The binder covered a largely helical surface on a DUF3617 domain-containing protein from Roseateles, where hydrophobic side chains lay among charged and polar ones. All structures and binding changes described here were computed, not measured.

Target sequence: MLQLRSIRPSVLPAALSLTLFAGACSAAPILEVNPGLWTSDSEIWINGQSIKPGVQALRSKLRSRLTDAQKAEMDRQQAAEKQACLSPQQAKIDLAAYLESALSGSGPWKCELSGIKMNTSEATGKYICRTGGGGLTQGSFAATYGPSSYRIELKGRGNAVDGRNGNAVGAEEVDQRMLSTGRWLGSSC

Starting binder, a 63-residue minibinder: MSKEKFQMYLKLNKILSKFQLDGETKKELFEKIDKLKKEEEKKQGPDAFKDIESDVKTFRKSI

Modelled complex:
């Protein structure tokens, strides 16, 4: 019996938070964004399939049983979970260091970027990620950004691993796509 | 609905958000949902999760 959906490839973190430190020693340009309150969203596709529609369907069913006041509170909580407050220091972003750290996260993946081409409004490049247990994933990224918004897309191919220990869980490679977007909401948090 | 039942819904909603964002496995997701079910049944009684159990089952099949 196939448990097709019980094993999910863990090739990228779902959230690209802007709360990471800026400890890299790079000559790469620093991206400056507006400090203050930001909201973000992300989605991951594995072989063209996302879990987002299923999650949204369950949420809709839960929401349908709520009073109007309870719907508003649930919506407020959900919105707040996607928000982050950037200090002026955090708003000065070494994009390469940020992406490398975010892709590696606290999970089993160790990631490197290469071939980075970057200007004031866009960046492209390559990435490669490995685990000690046979995980390999690689691809490209494309980002567009300005003081009040960003859009980061990653596309790649790799094999699935156990998200806790990094051991490969099969030989088949999967296509992956991640889209992360952000939008500035204002100067006050 | 009651305040306790609504708090259970909010906790489930948060579990779904982390699954969507953190790249957790399906197994890890449903372990968390089962833990929530047991906690709420202990706190509110054996029927605490009854009204959403079929929706969670449908969700499990959809992913």
């Amino acid at each position: 019996m196939l448990q097709l959906r019980s094993i999910r490839p863990s090739v990228l973190p779902a959230a690209l938070s802007l709360t990471l430190f800026a400890g890299a020693c790079s000559a790469a340009p620093i991206l400056e964004v507006n400090p203050g309150l930001w909201t973000s969203d992300s989605e991951i596709w594995i072989n063209g399939q996302s879990i987002k529609p299923g999650v949204q369907a369950l949420r809709s069913k839960l929401r349908s049983r709520l009073t109007d006041a309870q719907k508003a509170e649930m919506d407020r909580q959900q919105a707040a979970e996607k928000q982050a407050c950037l200090s002026p220091q955090q708003a000065k972003i070494d994009l390469a260091a940020y992406l490398e750290s975010a892709l590696s996260g606290s999970g089993p993946w160790k990631c490197e970027l290469s071939g980075i081409k970057m200007n004031t409004s866009e960046a492209t490049g390559k990435y490669i990620c490995r685990t000690g247990g046979g995980g390999l994933t690689q691809g490209s990224f494309a980002a567009t950004y300005g003081p009040s918004s960003y859009r980061i897309e990653l596309k790649g191919r790799g094999n699935a691993v156990d998200g806790r220990n990094g051991n490969a869980v099969g030989a088949e490679e999967v296509d992956q796509r991640m889209l992360s977007t952000g939008r500035w909401l204002g100067s006050s948090c | 609905m009651s305040k306790e039942k609504f708090q259970m819904y909010l906790k489930l909603n948060k579990i779904l958000s982390k699954f969507q964002l953190d790249g957790e496995t399906k197994k890890e997701l449903f372990e968390k949902i089962d833990k929530l079910k047991k906690e709420e049944e202990k706190k509110q009684g054996p029927d605490a999760f009854k009204d959403i159990e079929s929706d969670v089952k449908t969700f499990r099949k959809s992913i």

Binder helix 1 ran along target I51, L58, R59, L62, L66 and M74, while helix 3 met target G54, V55, L58, K61 and R65. Each design was made from the running best, initially the starting binder.

## Design 1

Following L21→V/D55→Y, the binder was predicted to bind about as tightly as the running best. Position 21 in helix 1 stayed at the fringe, near target S42. In helix 3, tyrosine traded aspartate's salt bridge with target R65 for packing, while binder Y9 gained a hydrogen bond to that arginine. The bridge appeared replaceable.

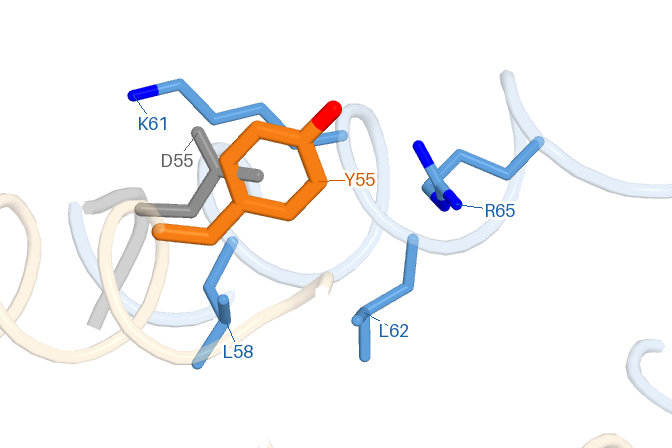
D55→Y beside target K61 and R65, with the old side chain gray, the new one orange and target residues blue. Each close-up shows one of several predicted models, with close polar atoms joined by dashes; the text goes by what most predictions agree on, which may be fewer bonds.

## Design 2

Predicted binding after F6→Y/D51→L was far worse than that of the running best. F6 in helix 1 had rested against target L66, Q70 and E73, and loop residue D51 had made a backbone hydrogen bond with target R65. The variant could not be placed reliably, leaving the cause unclear.

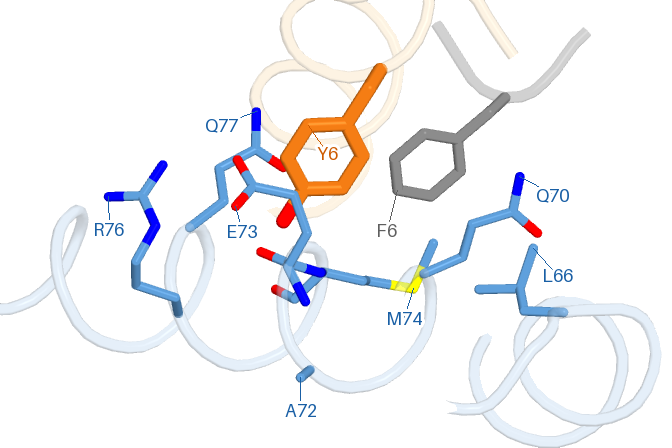
F6→Y laid onto the earlier pose, near target L66, Q70 and E73.

## Design 3

With Y9→F/I63→K in place, the binder was expected to match the running best. Phenylalanine kept tyrosine's packing against target L62, R65 and L66, suggesting that the ring mattered more than the hydroxyl. Terminal position 63 only grazed the target in either form.

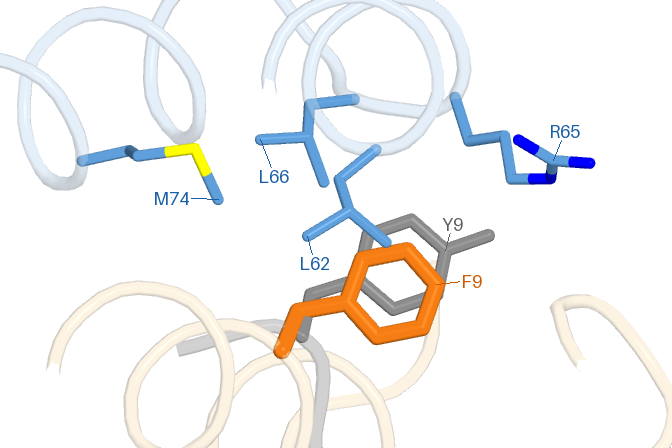
Y9→F among target L62, R65 and L66.

## Design 4

When F6→M/D55→E was introduced, predicted binding weakened. Methionine still touched target L66, Q70 and E73, and glutamate kept the packing on target K61 and the salt bridge with R65, so the contacts did not explain the loss. Both side chains are more flexible than those they replaced, a possible cost.

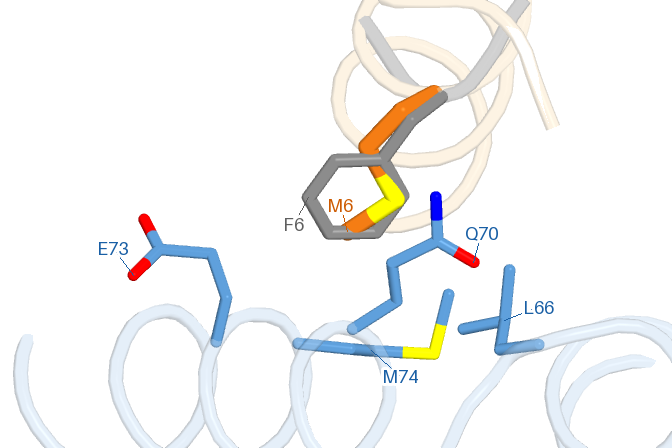
F6→M beside target L66, Q70 and E73.

## Design 5

Following K14→L, modelled binding was about as tight as that of the running best. Lysine in helix 1 had only brushed target E81, whereas leucine packed against it. A hydrophobic group probably had little to gain beside a charged one.

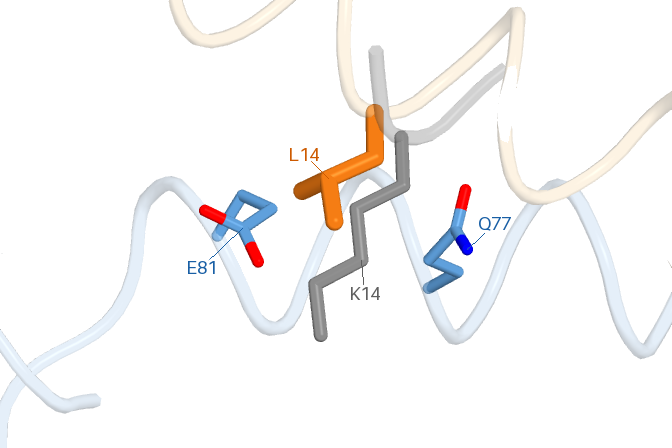
K14→L near target Q77 and E81.

## Design 6

Computed binding after E28→M/F59→D was far worse than that of the running best, and the variant had no dependable pose. E28 in helix 2 had scarcely reached target R164, but F59 in helix 3 had covered target G54, V55 and L58. A charge on that nonpolar patch was the likelier culprit, though neither edit was tried alone.

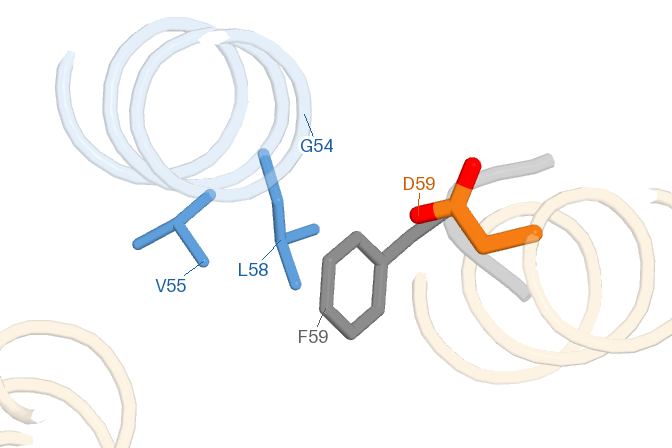
F59→D laid onto the earlier pose, facing target G54, V55 and L58.

## Design 7

With Q20→E in place, the binder was predicted to outperform the running best, and replaced it. Glutamine in helix 1 had touched target I51 and hydrogen-bonded to R59. Glutamate formed a salt bridge with target R59, packed against V55 and made a backbone hydrogen bond with S42. Binder E31 also gained a salt bridge with target R164. Pairing a negative charge with R59 plausibly drove the gain.

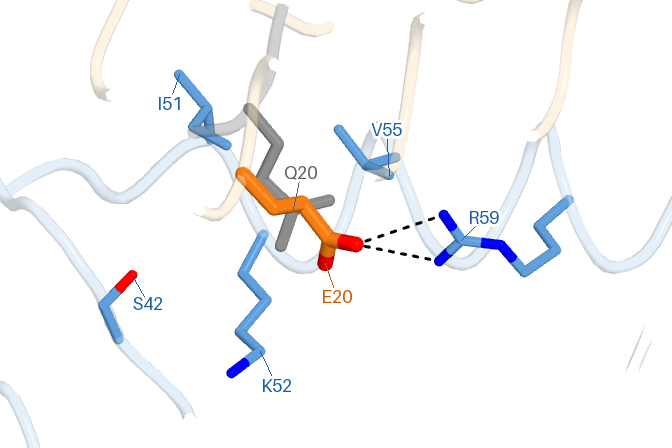
Q20→E among target S42, I51, V55 and R59.

## Design 8

When S2→Y/I52→M was introduced, predicted binding fell sharply, and the variant's position became uncertain. Both sites lay in binder loops, where S2 had grazed target Q70 and I52 had packed against target L62. Losing isoleucine's branched shape may have hurt, but so may the bulky tyrosine.

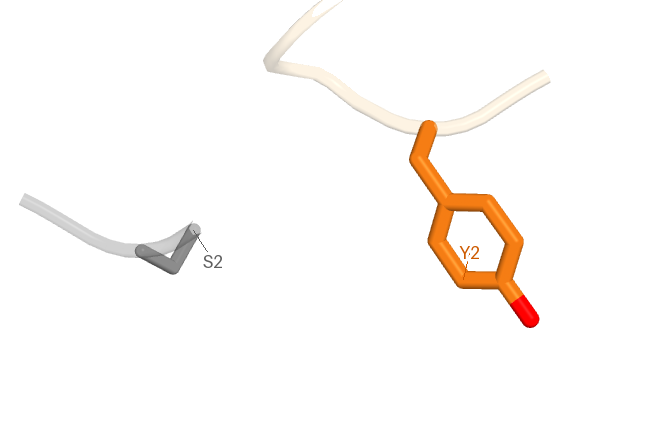
S2→Y laid onto the earlier pose, with no target residue close enough to draw.

## Design 9

Following D22→N, the binder was expected to bind about as tightly as the running best. At the end of helix 1, aspartate had skimmed target P9, and asparagine skimmed target R5 and R8. Such light contact probably made the charge unimportant.

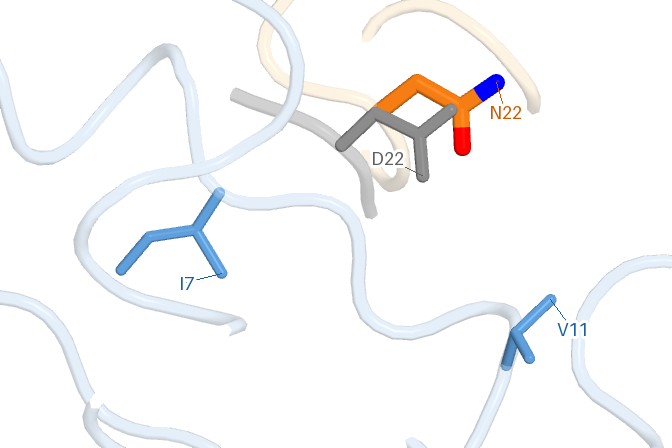
D22→N near target I7 and V11.

## Design 10

Predicted binding after T25→S/K27→E was better than that of the running best, and both edits were kept. In the loop after helix 1, serine settled against target G163, which threonine had barely reached. In helix 2, K27 had bridged to target D162 but sat near the like-charged R164. Glutamate packed against R164 and instead sat near the like-charged D162. Closer packing on this target loop may have helped, though the credit could not be divided.

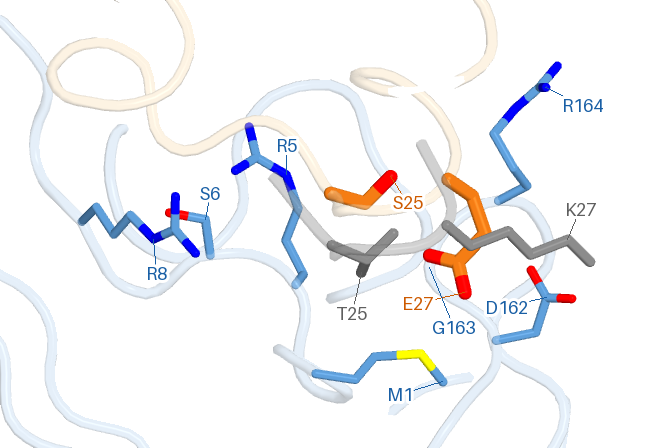
K27→E/T25→S beside target D162, G163 and R164.

## Design 11

With K14→A in place, the binder matched the running best in predicted binding. K14 had by now formed a salt bridge with target E81. Alanine lost it, and binder K18 lost its own bridge to E81, suggesting that these pairings added little.

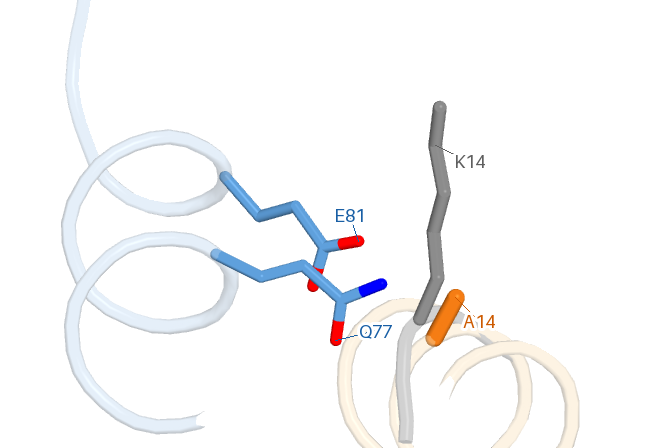
K14→A near target Q77 and E81.

## Design 12

When L29→V/D55→S was introduced, predicted binding improved, and this became the running best. Position 29 in helix 2 had no lasting target contact before or after. Serine kept the packing on target K61 but gave up the salt bridge with R65, while binder E28 gained contact with target G163. A subtle repositioning was possible, but neither edit could be credited alone.

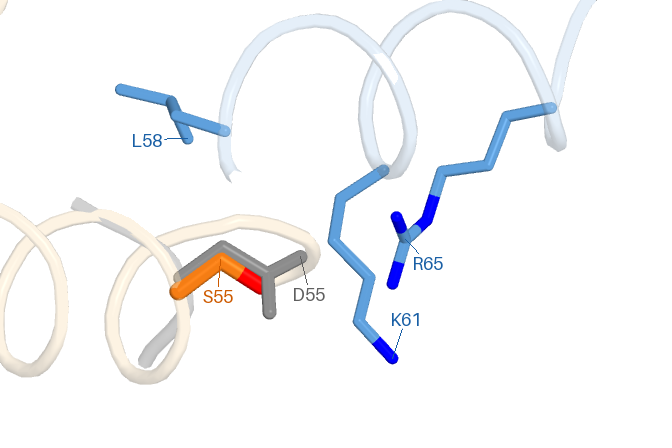
D55→S beside target L58, K61 and R65.

## Design 13

Following L21→D, the binder was predicted to bind less tightly than the running best. Leucine had come to pack against target D41, E81 and K82. Aspartate gained a salt bridge with K82 but lost that packing and brought a like charge close to D41, which probably outweighed the bridge.

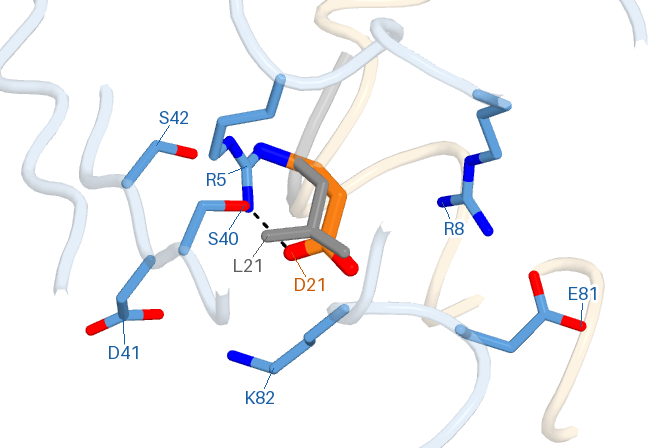
L21→D among target D41, E81 and K82.

## Design 14

Computed binding after D51→E was on par with that of the running best. The longer side chain exchanged a backbone hydrogen bond with target R65 for packing and a salt bridge, apparently an even trade.

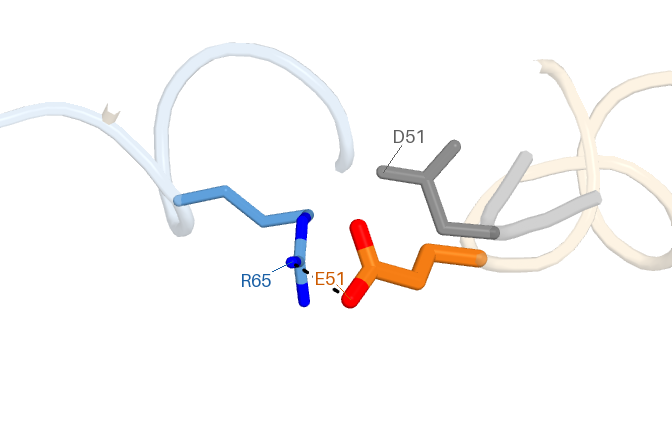
D51→E beside target R65.

## Design 15

With K18→N in place, the binder was expected to match the running best. This helix 1 position lost its salt bridge with target E81, while binder L21 gained a backbone hydrogen bond with target S6. As in design 11, the bridge seemed dispensable.

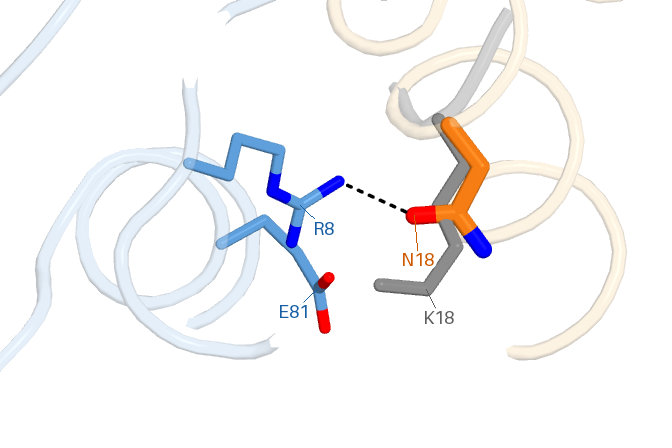
K18→N near target R8 and E81.

## Design 16

When D22→N was introduced into the current running best, predicted binding was essentially unchanged. Unlike in design 9, aspartate had a salt bridge with target R8 and a backbone hydrogen bond with S6. Asparagine lost the bridge and bonded to the backbone of target R5 instead, an interaction that needs no charge.

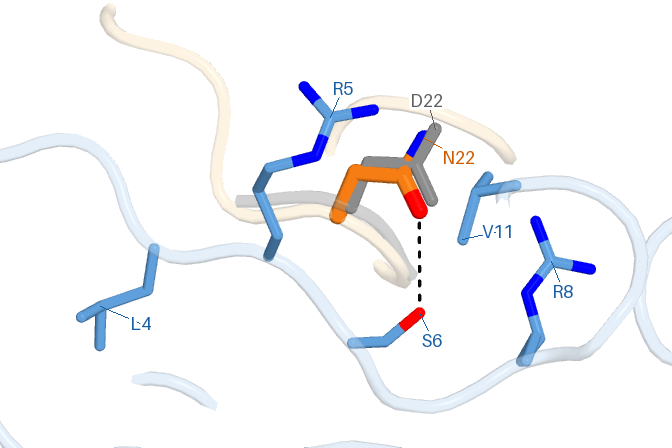
D22→N near target R5, S6 and R8.

## Design 17

Following S17→D/L21→F, the binder was predicted to bind less tightly than the running best. Aspartate turned serine's hydrogen bond with target R59 into a salt bridge, and phenylalanine reached target S6, R8 and S42 while retaining D41 and K82. However, both positions lost their packing on target E81, as did binder K14, and binder L10 and N13 lost hydrogen bonds to target Q77. The pair may have shifted helix 1 away from that target helix.

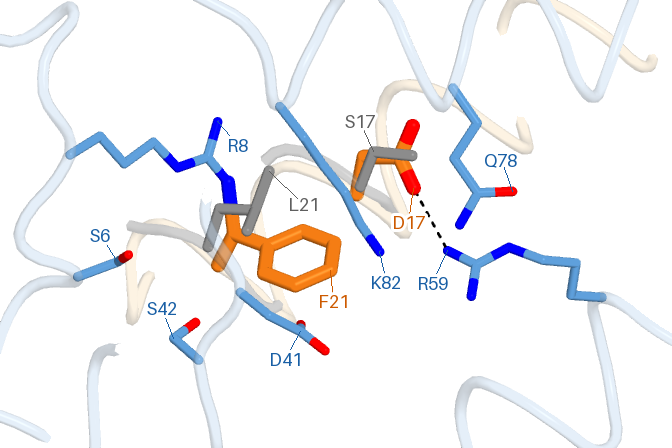
L21→F/S17→D among target R8, D41, R59 and K82.

## What the target wanted

The best overall was design 12, carrying Q20→E/T25→S/K27→E/L29→V/D55→S. It had a confidently modelled interface and was predicted to bind far better than the starting binder.

Final binder: MSKEKFQMYLKLNKILSKFELDGESKEEVFEKIDKLKKEEEKKQGPDAFKDIESSVKTFRKSI

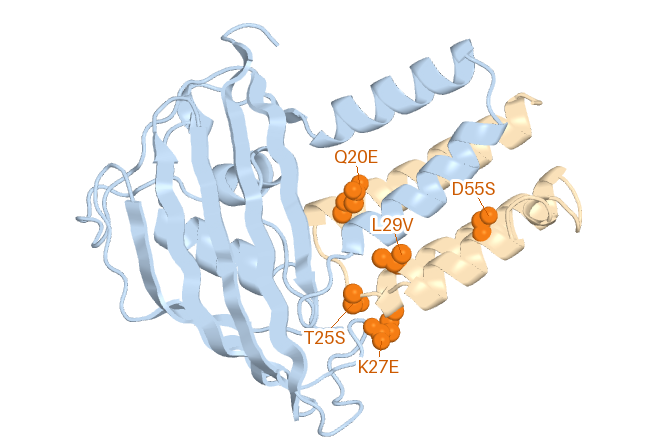
The final complex, with the target pale blue, the binder pale orange and side chains that differ from the start as orange spheres.

The predictions favored keeping a hydrophobic core: binder F6 against target L66, an aromatic ring at binder 9 and isoleucine at 52 against target L62, and binder F59 over target G54, V55 and L58. Designs that changed F6, I52 or F59 all fared worse, although each carried another edit. Binder L10, L12, L16 and F19 added packing but were never varied.

Around that core, the predictions favored glutamate at binder 20, joining N13 and S17 at target R59, and leucine at binder 21. They also favored S25 with E27 against the target's D162–R164 loop, and S55 together with V29. Binder positions 14, 18 and 22 tolerated losing their charge.

The predictions argued against aspartate at binder 21 beside target D41, against the D17/F21 pair and, less certainly, against a charge in place of F59. A new salt bridge was no assurance of tighter predicted binding, especially when it came at the expense of packing.